# Mutating a nanobody against a bacterial 5′-nucleotidase

The target was a bacterial 5′-nucleotidase, deoxy cytosolic type C, or possibly one domain of it.

Target sequence: MIKRKSIIYIDMDDVLCDFTGAHKNAIKCDPKVLYPQSQYGFFANLEPIPNAIESVMFLINSEHFDPYILTAPSIKNPLCYTEKRIWIEKHFGLEFVNKLIISPNKCLLKGQYLIDDNAQGKGQEAFEGELIHFGSETFPSWREVNQYLNSHIRP

Starting nanobody: QVQLQESGGGLVQPGGSLRLSCAASGFTVRSSFMNWVRQAPGEGREWVSSIVGPGGNTYYADSVKGRFTIARDNVKNTLYLLMDSLKSDDTAVYYCARTGLASPNSPRLKHSWGQGTQVTVSS

Nothing was measured at the bench; all structures and effects on binding were predicted.

## Tyr59 to His and Leu109 to Thr

The design combining Tyr59 to His and Leu109 to Thr was expected to bind far more weakly than the starting nanobody, the first incumbent. Tyr59, in CDR2, had rested against the target's Ile53, Glu54 and Met57, and Leu109, in CDR3, against its Phe96 and Lys99. The mutant could not be placed reliably. Both replacements were smaller and more polar, so lost hydrophobic packing seemed likely, though neither could be blamed individually.

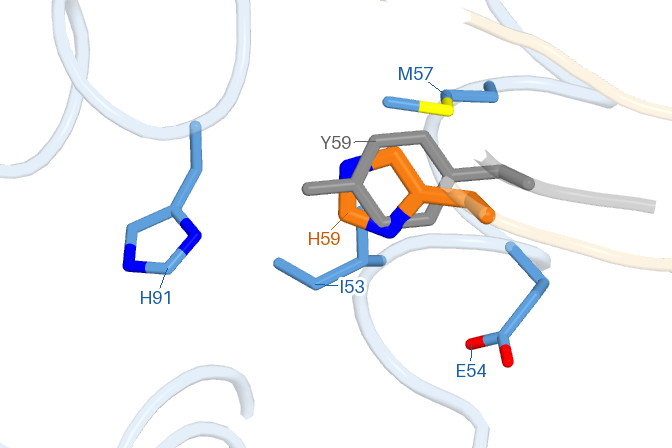
Tyr59 to His, with the old side chain gray, the new one orange, and target Ile53, Glu54, Met57 and His91 blue. Only one of the repeated predictions is pictured each time, with dashes for its possible hydrogen bonds; the text counts only contacts that most of the models share.

## Arg98 to Gly

Set against the incumbent, Arg98 to Gly came out far worse in the prediction. This CDR3 arginine had only grazed the target's Glu95, so its contacts did not explain why the complex became uncertain. Glycine frees the backbone and may have loosened the base of the loop.

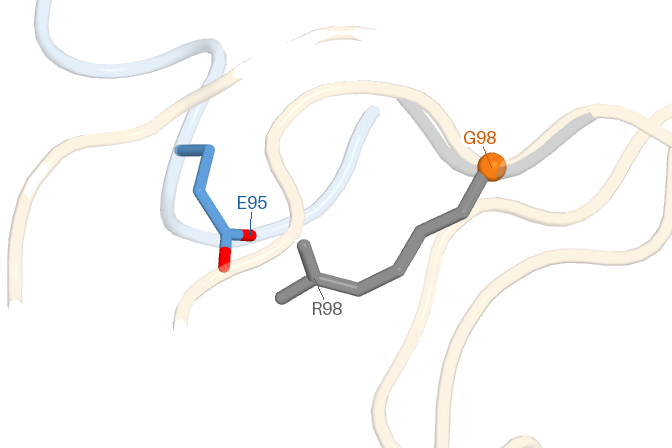
Arg98 to Gly, overlaid on the incumbent's pose beside target Glu95.

## Tyr59 to Phe

The computed effect of Tyr59 to Phe on binding was strongly negative. Phenylalanine kept the ring that had lain on target Ile53, Glu54 and Met57, yet no convincing binding mode emerged. The missing hydroxyl apparently mattered, although no hydrogen bond to the target had been identified to account for that.

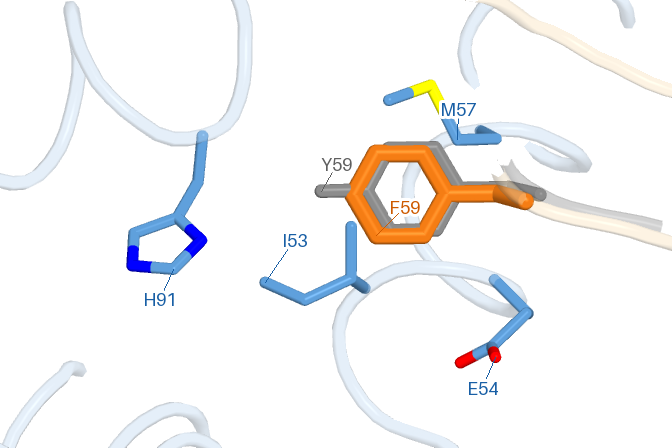
Tyr59 to Phe, with target Ile53, Glu54, Met57 and His91.

## Ser50 to Met and His111 to Trp

With Ser50 to Met and His111 to Trp, affinity was estimated to be far below the incumbent's. Ser50, in CDR2, had brushed target Met57 and Asn61, while His111, in CDR3, had leaned on target Ile60 and hydrogen-bonded to Asn61. The double mutant had no dependable orientation. Either larger side chain could have crowded the space around that asparagine.

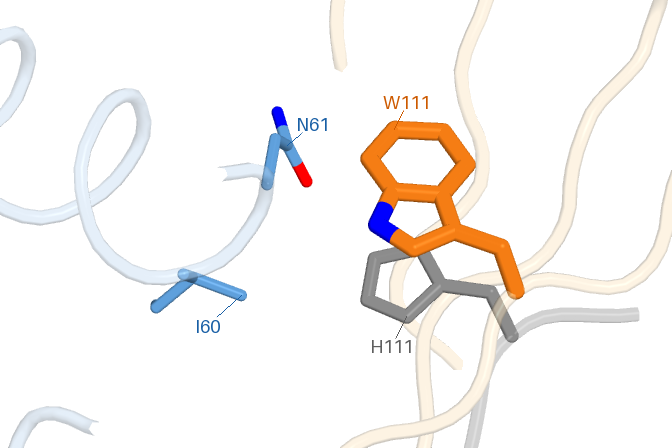
His111 to Trp, with target Ile60 and Asn61.

## His111 to Tyr

With His111 to Tyr applied alone, predicted binding was greatly reduced. The histidine's contacts with target Ile60 and Asn61 gave way to a complex too uncertain to interpret. An aromatic ring with a polar group was evidently insufficient, perhaps because tyrosine holds its hydroxyl much farther out than histidine holds its nitrogens.

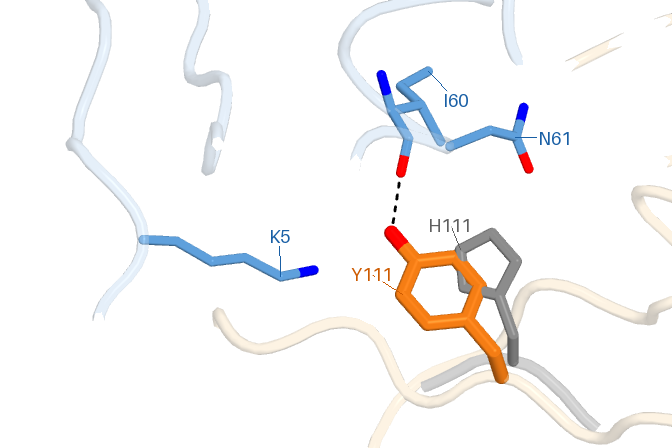
His111 to Tyr, with target Lys5, Ile60 and Asn61.

## Ser50 to Lys

The Ser50 to Lys design was expected to bind much more weakly than the incumbent. Serine had sat just within reach of target Met57 and Asn61, and with lysine there was no trustworthy placement. Burying a charge would be costly, but a simple shortage of room would fit both this result and the earlier design containing methionine.

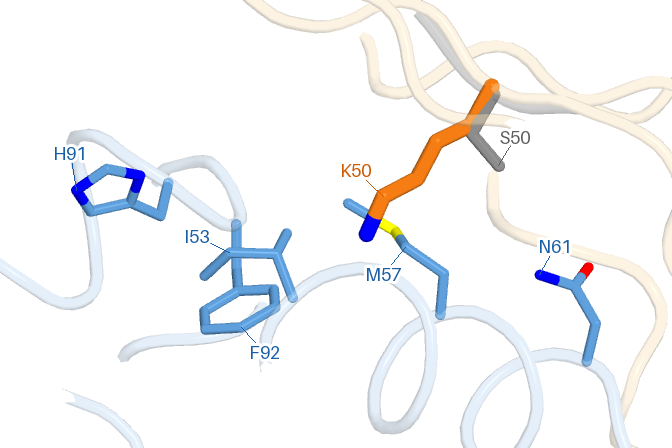
Ser50 to Lys, overlaid on the incumbent's pose among target Ile53, Met57, Asn61, His91 and Phe92.

## Phe33 to Tyr and Leu101 to His

Compared with the incumbent, Phe33 to Tyr plus Leu101 to His was modelled as far worse. Phe33, in CDR1, had covered a hydrophobic patch of target Met57, Ile60 and Phe92, while Leu101, in CDR3, had met target Glu95 and Asn98. No clear interface remained to inspect. A hydroxyl pushed into that patch would plausibly be unfavorable, but the histidine could also have contributed.

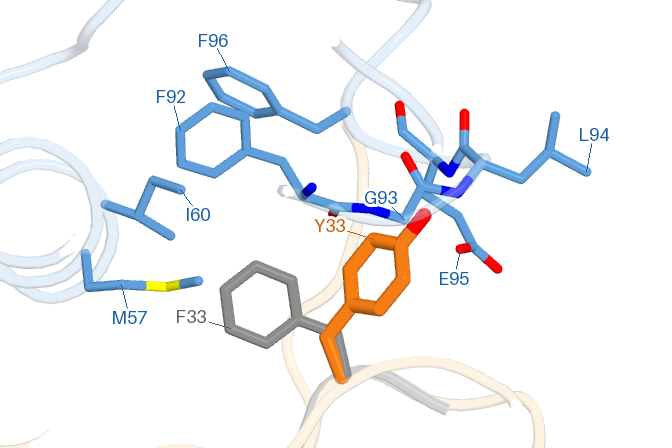
Phe33 to Tyr, overlaid on the incumbent's pose near target Met57, Ile60, Phe92 and Glu95.

## His111 to Leu

The computed outcome of His111 to Leu was negative for binding, though less severely than with tyrosine. Leucine lost the packing on target Ile60 and the hydrogen bond to Asn61, which it only skimmed. Elsewhere, framework Arg45 gained a salt bridge to target Glu63, while the nanobody's Val52 came off target Met57. Taken together, the replacements suggested that this site needed histidine's combination of compact shape and hydrogen bonding.

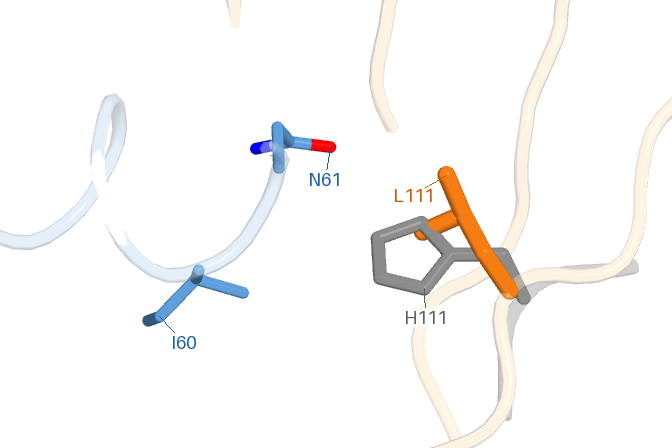
His111 to Leu, with target Ile60 and Asn61.

## Leu101 to Pro

The affinity of the Leu101 to Pro design was estimated to be higher than the incumbent's, and it became the new incumbent. Proline kept the contact with target Glu95 but gave up Asn98. The nanobody's Leu109 now also packed against target Glu95, and its His111 against target Asn61, although its Pro107 lost a backbone hydrogen bond to target Lys99. Proline restricts the backbone, so it may have favored a CDR3 shape that seated those side chains better.

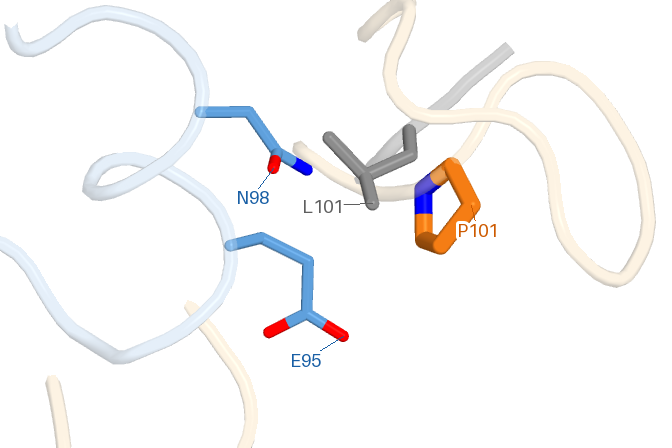
Leu101 to Pro, with target Glu95 and Asn98.

## Thr99 to Arg

With Thr99 to Arg added to the Pro101 incumbent, predicted binding fell sharply. This CDR3 threonine had made only glancing contact with target Ile60, and the mutant found no well-defined position. A long, charged side chain was probably hard to accommodate beside that hydrophobic residue.

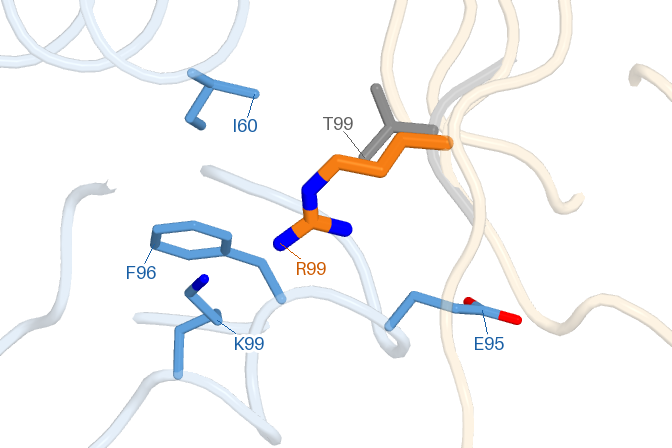
Thr99 to Arg, overlaid on the incumbent's pose near target Ile60, Glu95, Phe96 and Lys99.

## Arg98 to Tyr

The Arg98 to Tyr design was expected to show far weaker binding than the incumbent. Again the arginine's marginal contact with target Glu95 did little to explain the loss of a credible complex. Since both glycine and a bulky aromatic fared badly, the arginine may have supported the loop's conformation or supplied a useful positive charge.

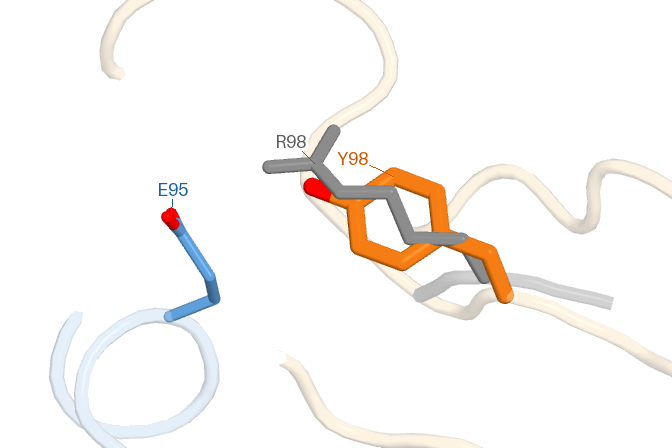
Arg98 to Tyr, with target Glu95.

## Asn35 to Tyr

Relative to the incumbent, Asn35 to Tyr gave a much worse prediction. Asn35, in CDR1, had both packed against target Asn61 and hydrogen-bonded to it, whereas the tyrosine design could not be positioned with confidence. The ring was probably too large to preserve that close pairing of amides.

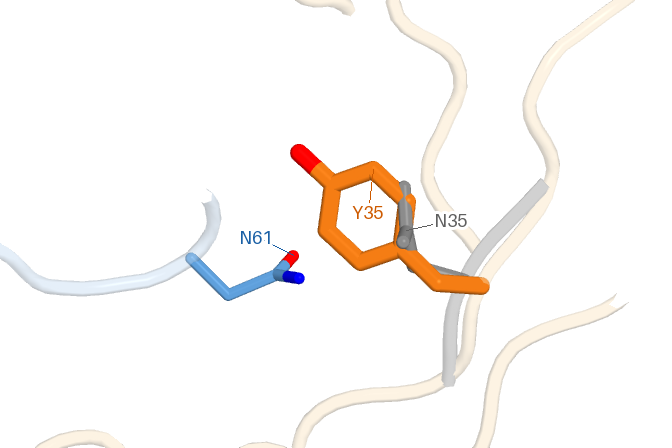
Asn35 to Tyr, overlaid on the incumbent's pose beside target Asn61.

## Thr99 to Val and Pro107 to Phe

Computed against the incumbent, Thr99 to Val with Pro107 to Phe was positive for binding, and both were carried forward alongside Pro101. Valine, like threonine, only brushed target Ile60. Farther along CDR3, phenylalanine packed against target Asn98, which proline had scarcely reached, while the nanobody's His111 lost its packing on target Asn61. The gain could have come from the new ring contact, from exchanging a hydroxyl for a methyl beside the isoleucine, or from both.

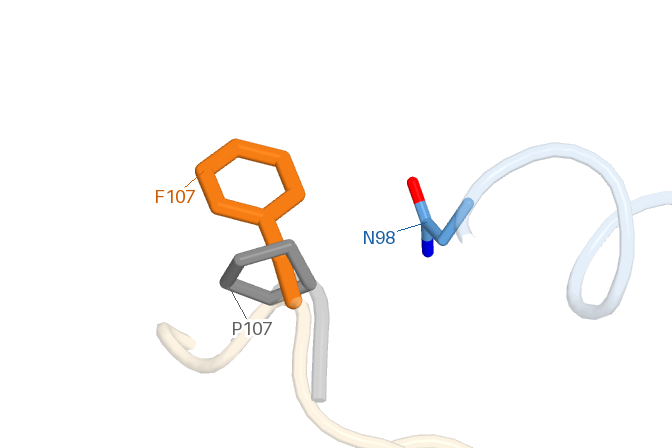
Pro107 to Phe, with target Asn98.

## Gly100 to Ser and Phe107 to Pro

For Gly100 to Ser with Phe107 to Pro, estimated affinity was higher than the incumbent's, and this design took its place. Serine, like glycine, lay at the edge of contact with target Glu95. The restored proline traded packing on target Asn98 for a backbone hydrogen bond to Lys99. The nanobody's Phe33 picked up packing on target Phe92, as in the starting design, along with packing and a backbone hydrogen bond to Glu95, while its Leu109 let go of that glutamate.

Serine may have stiffened CDR3 and adjusted the fit, but its effect was not separated from the reversion. The phenylalanine at position 107 was at least dispensable in this setting.

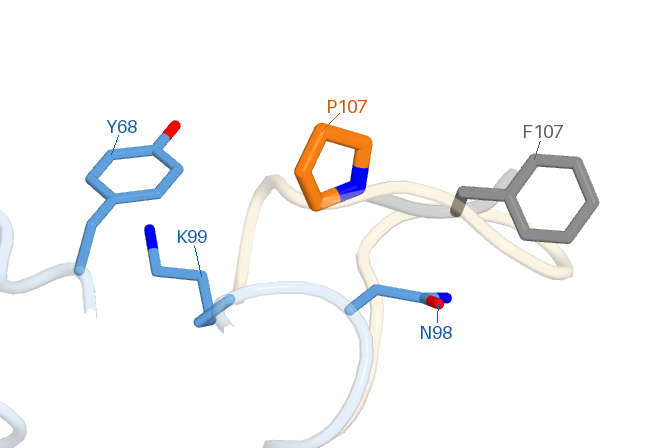
Phe107 to Pro, with the earlier nanobody overlaid on the new pose near target Tyr68, Asn98 and Lys99.

## Asn35 to Ser and Leu109 to Trp

With Asn35 to Ser and Leu109 to Trp applied, modelled binding was greatly reduced. Asn35 had hydrogen-bonded to target Asn61, and Leu109 had fitted against target Phe96 and Lys99; the mutant's arrangement was unresolved. Serine may have been too short or tryptophan too bulky, and the pair did not distinguish these possibilities.

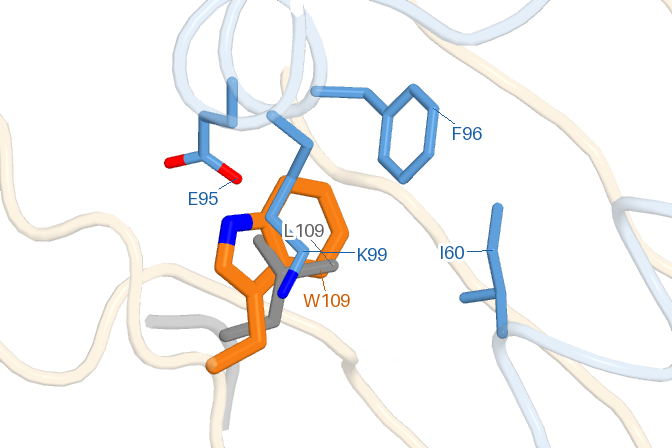
Leu109 to Trp, with target Ile60, Glu95, Phe96 and Lys99.

## Val99 to Asn and Pro101 to Asn

The design with Val99 to Asn and Pro101 to Asn was expected to bind far more weakly than the incumbent. In that incumbent, Val99 had settled onto target Ile60 and Pro101 lay against target Glu95. The asparagines yielded no reliable complex. They put a polar amide by a hydrophobic surface and removed proline's backbone restraint, either of which might have been responsible.

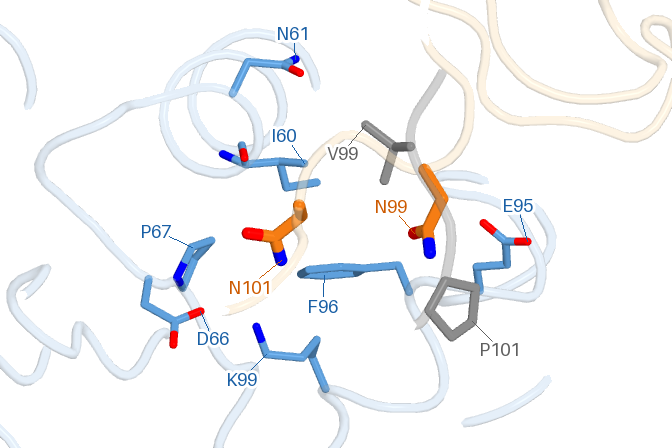
Val99 to Asn and Pro101 to Asn, with target residues including Ile60, Asn61, Glu95, Phe96 and Lys99.

## The design with Val99, Ser100 and Pro101

The best design overall carried Thr99 to Val, Gly100 to Ser and Leu101 to Pro, with position 107 back at proline. It was predicted to bind far better than the starting nanobody, through a confidently modelled interface.

Final sequence: QVQLQESGGGLVQPGGSLRLSCAASGFTVRSSFMNWVRQAPGEGREWVSSIVGPGGNTYYADSVKGRFTIARDNVKNTLYLLMDSLKSDDTAVYYCARVSPASPNSPRLKHSWGQGTQVTVSS

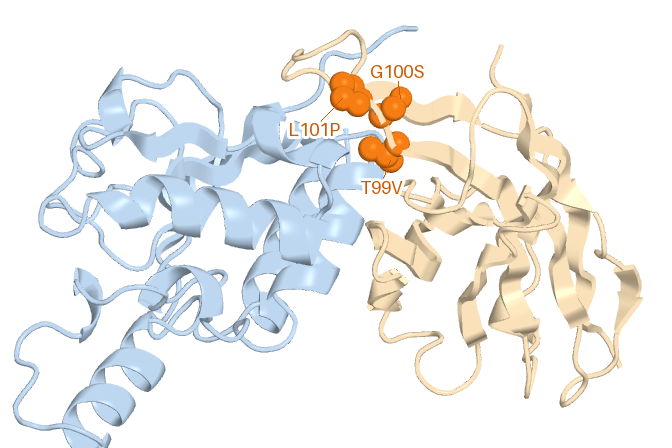
The whole final complex, with the target pale blue, the nanobody pale orange, and side chains that differ from the start as orange spheres.

## What the predictions favored

The predictions favored aromatic and aliphatic cover over the target's helical surface. The nanobody's Phe33 lay on target Met57, Ile60, Phe92 and Glu95, its Tyr59 on Ile53 and Met57, and its Leu109 on Phe96 and Lys99. Tyrosine was strongly preferred to phenylalanine at position 59, while positions 33 and 109 were changed only in double mutants. Framework Trp47 spread over target Glu54, Met57, Phe58 and Asn61, and framework Lys65 formed a salt bridge to that glutamate, but neither was varied.

Around target Asn61, the favored partners were compact hydrogen-bonding residues, the nanobody's Asn35 and His111, with a small Ser50 nearby. CDR3 did best with Arg98 retained, a small hydrophobic Val99 against target Ile60, Ser100 and Pro101 near target Glu95, and Pro107 making a backbone hydrogen bond to target Lys99. Of the mutations kept, only Leu101 to Pro was shown to help on its own.

The predictions argued against long, charged side chains at nanobody positions 50 and 99, bulky rings at 35 and 111, and replacing Arg98. Light contact with the target did not mean that a position was free to change.